User: What is the target, and where does the binder sit on it?

Model: It is a zinc- or iron-chelating domain-containing protein from Spirochaetaceae, possibly just one domain of it. The site spans helices, strands and loops, mixing aromatic and charged side chains. The binder is a nanobody, numbered sequentially rather than by an antibody scheme. All structures and effects on binding here are computed, not measured in a laboratory.

User: The target sequence is: MEKRFFCTQCGICCRYEEGFVFLSPRDLERLASFLGEEQDQVVEQHCRWVPLGAMDQLSLREQPNHDCVFWRDGGCLVYEARPLQCRTYPLWRHILEEPQGWNQEAESCPGIGIGRRVSLRAEKRSLRERQREQPVTRPRSESGAGRK

The starting nanobody is: QVQLVESGGGVVQTGDSLMLSCTVSGHTDSIELYGWFRQTPRKQREFVAAIFSDKDFTIYGNSVKGRFTVSRDNAKNMVYLRMNSLKPEDTAVYFCAVEITIEGFVGRENYYDYWGQGTQVTVSS

Folding the sequences together gives this model.
Amino acid sequence: MEKRFFCTQCGICCRYEEGFVFLSPRDLERLASFLGEEQDQVVEQHCRWVPLGAMDQLSLREQPNHDCVFWRDGGCLVYEARPLQCRTYPLWRHILEEPQGWNQEAESCPGIGIGRRVSLRAEKRSLRERQREQPVTRPRSESGAGRK
Amino acid sequence: QVQLVESGGGVVQTGDSLMLSCTVSGHTDSIELYGWFRQTPRKQREFVAAIFSDKDFTIYGNSVKGRFTVSRDNAKNMVYLRMNSLKPEDTAVYFCAVEITIEGFVGRENYYDYWGQGTQVTVSS
């Protein structure tokens, strides 16, 4: 089956469910530039540290209803500067490599199945970018204890 | 490869408590997230709870928050779900599952890599 995608900016992938938007160093730089904030400000005001394995990983915060921190008034405030994770959706490993992944994701995302054809080259590029741009991390000992 | 086996299901009364266990074996060092899901015959699997492999950082579905507690014992390779104040709506087959690398979503079944066979919980009214 030919894969097609066009983001309708519906917000379904940004809303309602607990989840994580992990940020690479380039993502943090892009967000800081877009918002006109220092990187430390972006981390303090819009992000949280997620304990995964031996390290904490940097993710965007969520609102109390589990919307992404940047989902406001029917749109993403940082769409043009959205993190790589958001920019590559739906070209993610579980969606592309699992036998029913694309069809299952289409049940949630109205942009799947419409728009431009997604080439195999674009799929491979997306997976490479996600692998190459690893999330910002910090040692676990710095979480919550007042150490800096 | 990771193998998961649930146990502890059964028939209980409304208001009762029950604890489910999940025995985890295989290559457990690579796991980032343990999850619990449940399913009735006519619905997709519903997210119940998740716990990170190296921290007591927990995530709960809205329908069980405040009543259920997920925990783990890495020394025993066990994951637990303590279910308090059970209701007839909690009747389901409960599955333990793992996500090797969190890709973004933690409450969607298609992102979990390995699954147990499930254990039945029935709550009588």
């Amino acid at each position: 089956m030919e894969k097609r995608f066009f983001c309708t900016q519906c917000g379904i992938c940004c809303r309602y469910e607990e989840g994580f938007v992990f940020l690479s160093p380039r993502d943090l730089e892009r967000l800081a530039s877009f918002l006109g904030e220092e990187q430390d400000q972006v981390v303090e005001q819009h992000c949280r540290w997620v304990p995964l394995g031996a390290m904490d990983q940097l993710s965007l915060r969520e609102q109390p209803n589990h919307d992404c921190v940047f989902w406001r008034d029917g749109g993403c405030l940082v769409y043009e500067a959205r993190p790589l994770q958001c920019r590559t959706y739906p070209l993610w490993r579980h969606i592309l490599e699992e036998p029913q992944g694309w069809n299952q994701e289409a049940e949630s995302c109205p942009g799947i199945g419409i728009g431009r054809r997604v080439s195999l080259r674009a799929e491979k590029r997306s997976l490479r970018e996600r692998q190459r741009e690893q999330p910002v991390t910090r040692p676990r000992s710095e979480s919550g204890a007042g150490r800096k | 490869q990771v193998q998961l086996v649930e146990s502890g299901g059964g028939v209980v009364q409304t208001g009762d408590s029950l604890m489910l266990s999940c025995t985890v074996s295989g290559h457990t060092d690579s796991i980032e997230l343990y999850g619990w899901f449940r399913q009735t015959p006519r619905k997709q699997r519903e997210f119940v709870a998740a716990i990170f492999s190296d921290k007591d950082f927990t995530i709960y579905g809205n329908s069980v928050k405040g009543r259920f507690t997920v925990s783990r014992d890495n020394a025993k390779n066990m994951v637990y779900l303590r279910m308090n104040s059970l209701k007839p709506e909690d009747t389901a087959v409960y599955f333990c599952a793992v996500e090797i690398t969190i890709e973004g979503f933690v409450g969607r079944e298609n992102y979990y890599d390995y699954w147990g066979q499930g254990t039945q919980v029935t709550v009588s009214s």

Each step alters the best design so far, the baseline. What does the substitution D54->A in CDR2 do?

Model: It gives a better predicted binder and becomes the baseline. The aspartate touches only target G53, whereas alanine also reaches target P51 and L52, a nonpolar patch that plausibly suits a methyl group better than a charge. Binder K55 also loses its contact with the like-charged target R140.

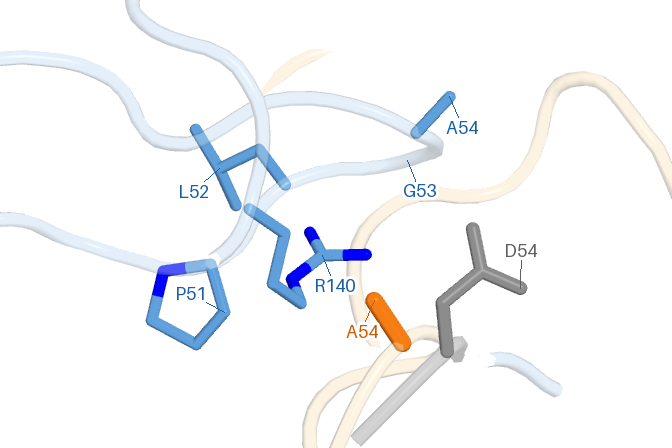
D54->A beside target P51, L52 and G53, with the old side chain gray, the new one orange and target residues blue. Dashes in these pictures mark polar contacts in a single prediction; only those that persist from model to model count as bonds in the text.

User: What about E103->P with N110->E, both in CDR3?

Model: The pair ranks far lower, and the complex cannot be modelled reliably. Binder E103 lies against target W92 and R93, hydrogen-bonding to the H94 side chain, the R93 and H94 backbone and, through its own backbone, R130. Binder N110 only grazes the target. Losing the glutamate's network is the likelier cause, though the substitutions are not separated.

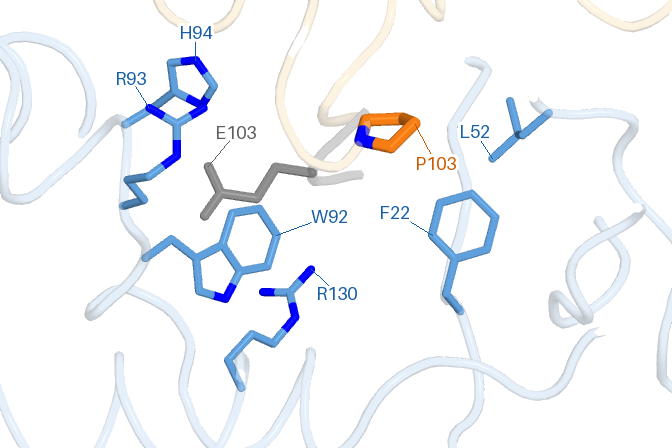
E103->P laid onto the baseline pose, near target W92, R93, H94 and R130.

User: And F57->Y in CDR2 with I102->A in CDR3?

Model: Predicted binding is much weaker, with no dependable placement. In the baseline, binder F57 rests against target F20, and binder I102 against target F22. Either the added hydroxyl or the shortened side chain could disturb these hydrophobic contacts.

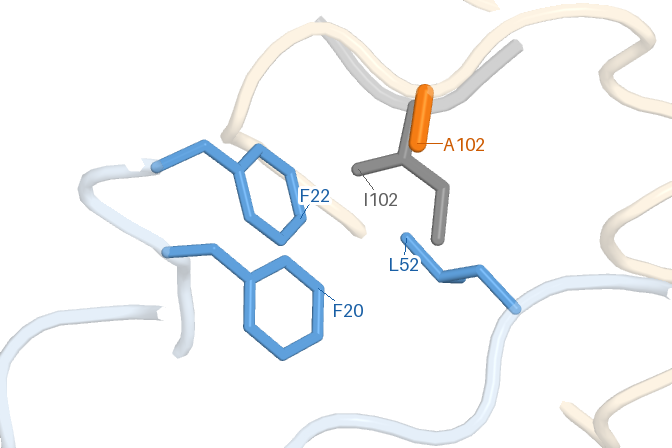
I102->A with target F20, F22 and L52.

User: How does I102->D fare alone?

Model: It underperforms badly in silico, leaving the binding mode uncertain. A carboxylate replaces the hydrocarbon next to target F22, which suggests this spot needs a nonpolar partner.

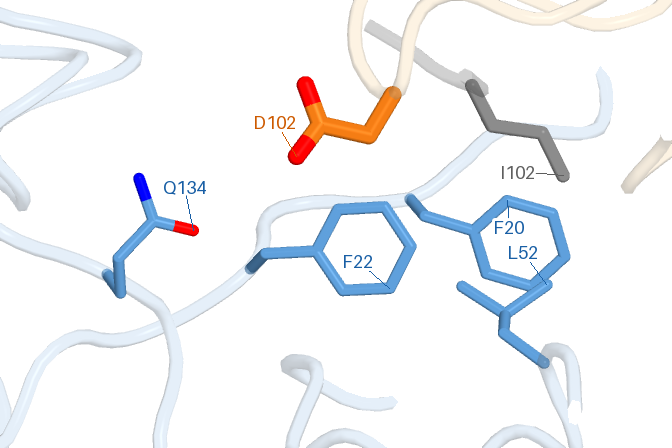
I102->D laid onto the baseline pose, near target F20, F22 and L52.

User: What happens with K55->R in CDR2 and V106->I in CDR3?

Model: Together they are predicted to be neutral, so the baseline stays. Arginine keeps the lysine's contact with target P51 but comes close to the positive target R140. Isoleucine meets target E18 and F20 just as valine does, gaining no new partner.

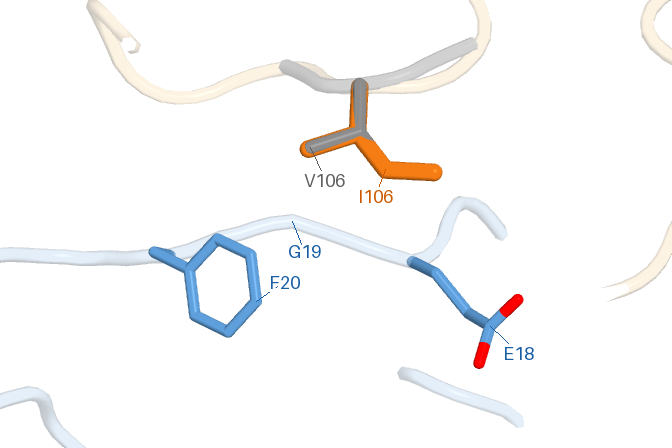
V106->I with target E18, G19 and F20.

User: And F105->L in CDR3?

Model: That is a poorer predicted binder. The phenylalanine nestles against target C13 and W92, while leucine loses both and touches target E17 instead. The hydrogen bond from binder Q44 to target E107 goes too. An aromatic ring seems to fill this space better.

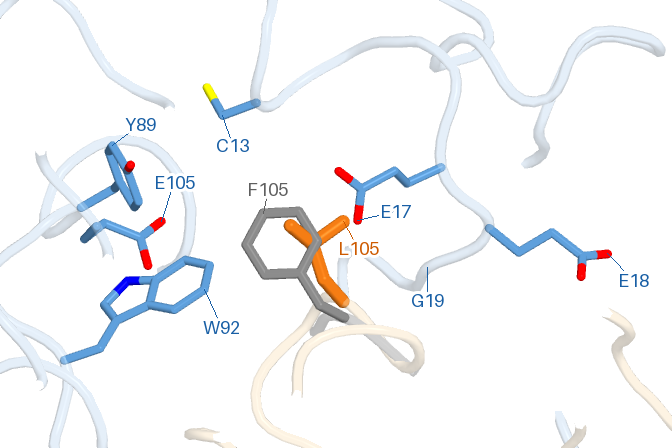
F105->L among target C13, E17, Y89 and W92.

User: What does E103->V do?

Model: It is predicted to be strongly deleterious, and no trustworthy pose emerges. Valine cannot make the glutamate's side-chain hydrogen bonds around target R93 and H94. As a lone substitution, it shows that position 103 matters in its own right.

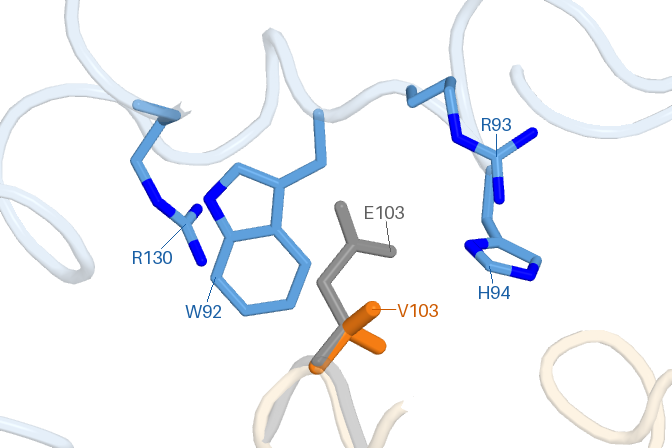
E103->V with target W92, R93, H94 and R130.

User: How about F105->W with Y111->A, both in CDR3?

Model: This variant ranks much lower and has no well-defined placement. Binder Y111 covers target W92, H94 and I95, hydrogen-bonding to target E105 and, through its backbone, H94. Alanine removes that ring, while tryptophan may crowd the space by target C13 and W92. Either could be responsible.

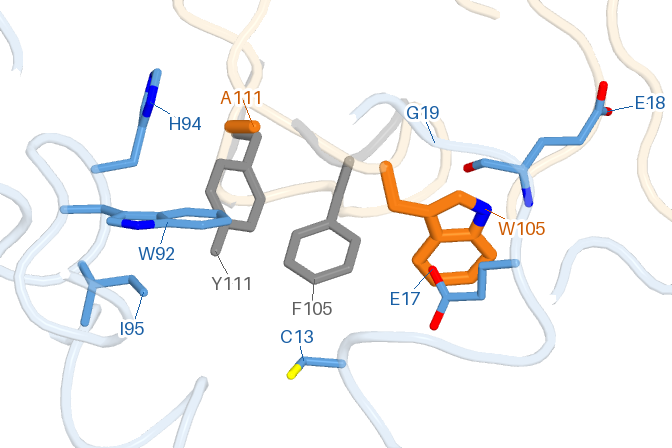
F105->W and Y111->A laid onto the baseline pose, near target C13, W92, H94 and I95.

User: And E103->D with N110->I?

Model: Predicted binding is far weaker, and the pose is unresolved. Aspartate keeps the charge but is one carbon shorter, so it may not reach the glutamate's partners at target R93 and H94. The isoleucine, replacing a marginal contact near target Q104 and E105, could also contribute.

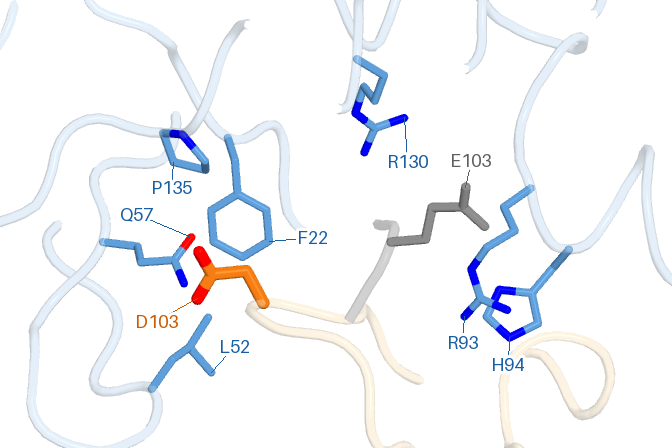
E103->D laid onto the baseline pose, near target R93, H94 and R130.

User: What comes of R108->I with Y111->H in CDR3?

Model: The pair underperforms by a wide margin in silico, without a reliable complex. Isoleucine cannot form binder R108's salt bridges to target E17 and E105, and histidine offers a smaller, more polar ring to target W92 and I95. Their shares of the loss are unknown.

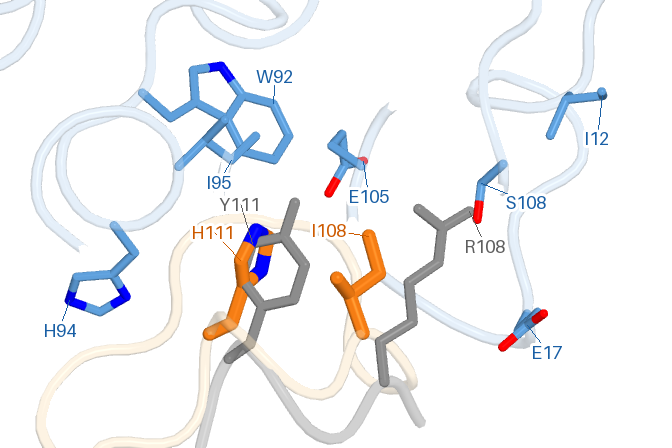
R108->I and Y111->H with target E17, W92, H94, I95 and E105.

User: What about Y111->N by itself?

Model: It is a much poorer predicted binder, with an uncertain orientation. A small polar amide is unlikely to replace the tyrosine's broad contact with target W92, H94 and I95.

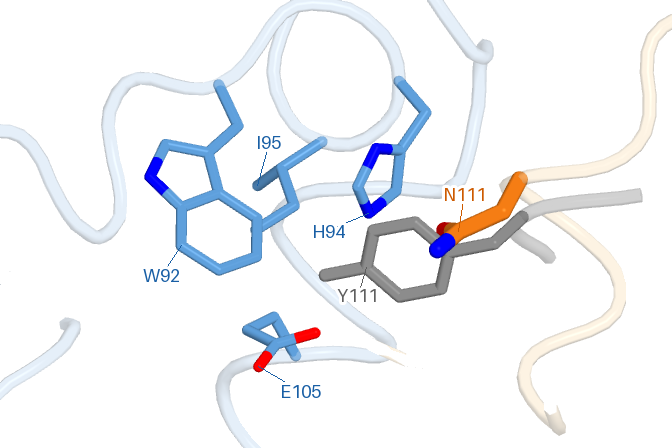
Y111->N with target W92, H94, I95 and E105.

User: And F57->P with E103->N?

Model: These are predicted to be highly deleterious, yielding no credible pose. Proline removes the ring beside target F20 and may distort CDR2. Asparagine lacks the glutamate's charge and reach toward target R93 and H94. Neither can be blamed alone.

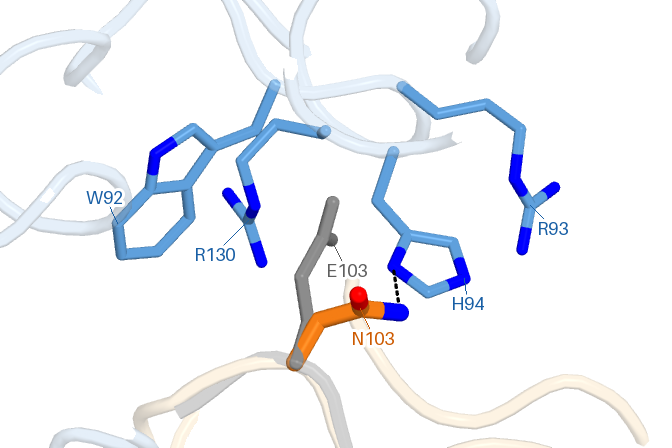
E103->N with target W92, R93, H94 and R130.

User: How do N110->H and Y111->F fare?

Model: The pair outperforms the baseline in silico and is carried forward. Where asparagine only brushes the surface, histidine settles against target G101, Q104 and E105 and hydrogen-bonds to E105. Phenylalanine gives up the tyrosine's bond to that glutamate but keeps the contacts with target W92, H94 and I95, so the ring appears to matter more than the hydroxyl. Binder F105 also gains target Y89, and binder E109 bonds to target Q104. The credit belongs to the pair.

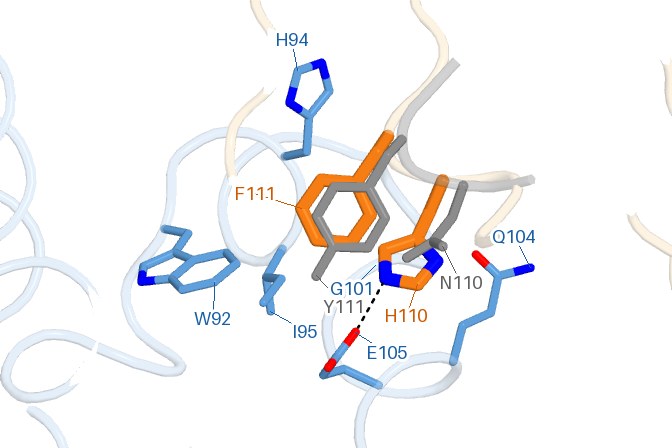
N110->H and Y111->F with target W92, H94, I95, G101, Q104 and E105.

User: What does A54->G do?

Model: It ranks about level, and alanine stays. Glycine trades contact with target L52 and G53 for a backbone hydrogen bond to target P51, while binder S53 bonds to the target G53 backbone. These changes may roughly cancel.

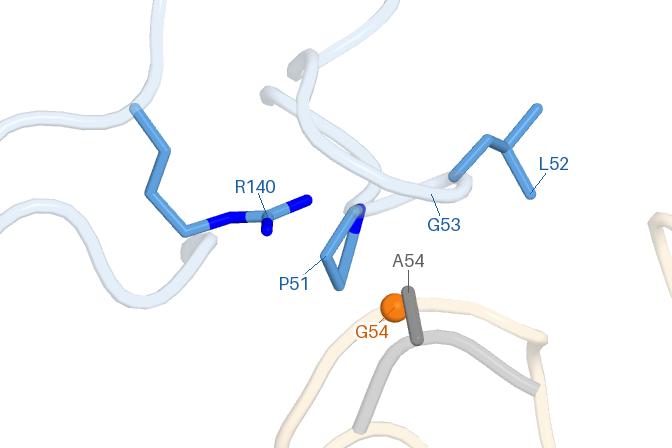
A54->G beside target P51, L52 and G53.

User: And F52->L in CDR2 with E109->S in CDR3?

Model: Predicted binding is much stronger, making this the new baseline. The phenylalanine contacts target F20, V50 and L52; leucine keeps F20 and L52 and swaps V50 for P51. Binder F57 and I102 both gain contact with target F20, perhaps because the smaller side chain lets them close in. Serine loses the glutamate's bond to target Q104 and makes no lasting contact, though shedding a negative charge near an acidic surface might help. Neither substitution is isolated.

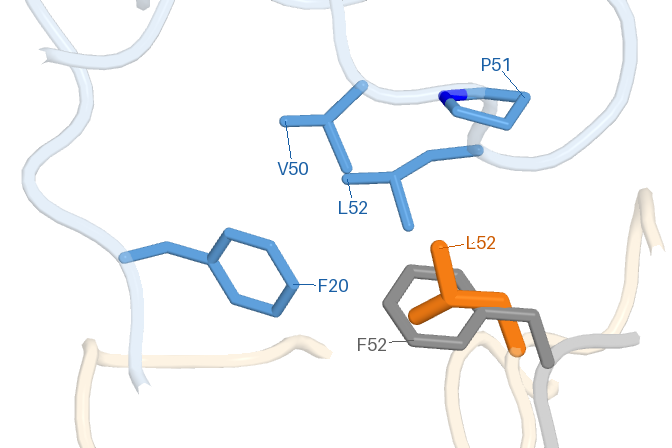
F52->L with target F20, V50, P51 and L52.

User: What about I59->S in CDR2?

Model: It is predicted to be neutral and is not kept. Isoleucine touches target E18 and F20. Serine loses F20 but hydrogen-bonds to E18, which binder F57 and V106 now touch too, so a polar contact seems to compensate for a hydrophobic one.

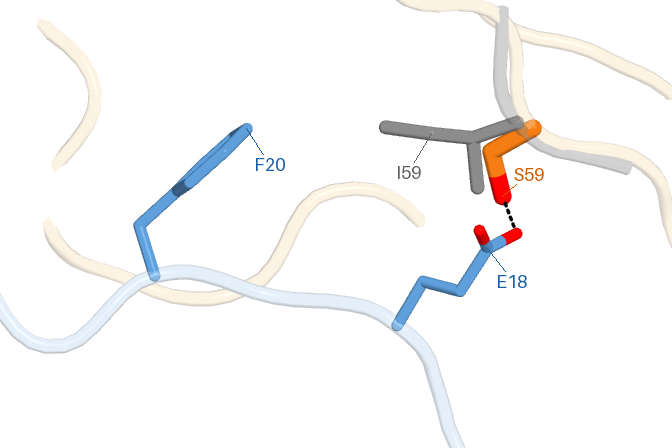
I59->S with target E18 and F20.

User: How does G104->L with F111->N in CDR3 do?

Model: It ranks far lower. Leucine retains the glycine's backbone hydrogen bond to target F20 and adds contact with target W92. Asparagine keeps the backbone bond to target H94 but loses the ring's contacts with W92, H94 and I95. Binder E103 also loses its bonds to the target R93 and H94 backbone. Since asparagine at 111 is already damaging in the earlier prediction, the leucine's own effect is unclear.

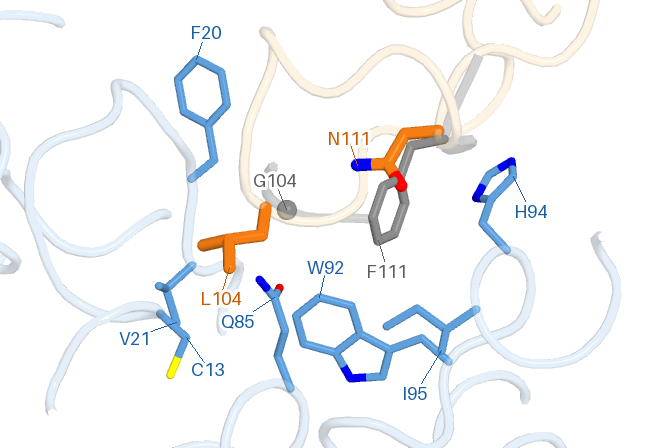
G104->L and F111->N with target F20, W92, H94 and I95.

User: And L52->G in the binder?

Model: Predicted binding is weaker, so leucine stays. Glycine gives up the contacts with target F20, P51 and L52. Binder F57 and I102 now reach target L52, apparently without making up for the missing side chain.

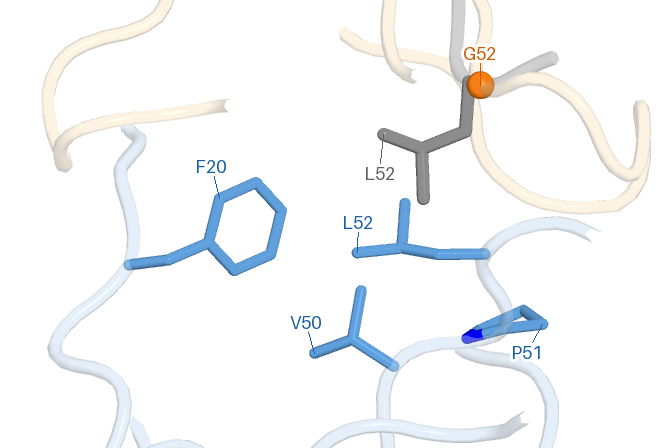
Binder L52->G with target F20, V50, P51 and L52.

User: Which design comes out best overall?

Model: The one carrying F52->L, D54->A, E109->S, N110->H and Y111->F. It ranks far higher than the start, and its interface is predicted with confidence.

Its sequence is: QVQLVESGGGVVQTGDSLMLSCTVSGHTDSIELYGWFRQTPRKQREFVAAILSAKDFTIYGNSVKGRFTVSRDNAKNMVYLRMNSLKPEDTAVYFCAVEITIEGFVGRSHFYDYWGQGTQVTVSS

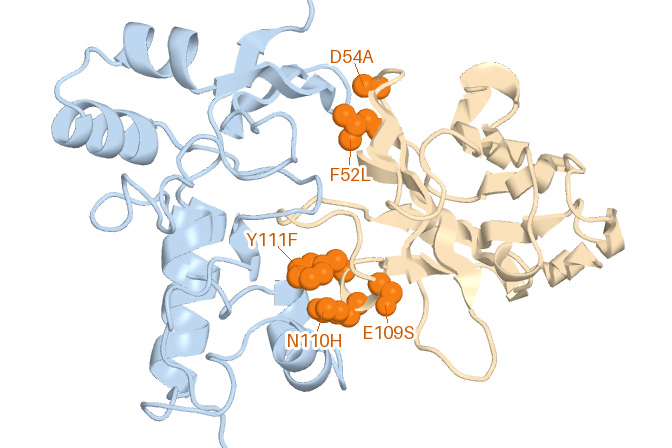
The whole final complex, with the target pale blue, the binder pale orange and side chains that differ from the start as orange spheres.

User: What does this target want from a binder?

Model: The predictions favor a CDR3 that combines polar anchoring with aromatic cover. Glutamate at binder 103 bonds to target R93 and H94, and every variant replacing it ranks far lower. Phenylalanine at 105 and phenylalanine or tyrosine at 111 both lie against target W92. Histidine at 110 and arginine at 108 engage target E105, though neither is tested alone.

Around target F20, F22, P51 and L52, the predictions favor hydrophobic side chains: leucine at binder 52, phenylalanine at 57 and isoleucine at 102, with a small uncharged residue at 54. Binder positions 55, 59 and 106 tolerate the substitutions tried.

They argue against a negative charge at 102, replacing the glutamate at 103, stripping the side chain from 52, or giving up the aromatic rings at 105 and 111.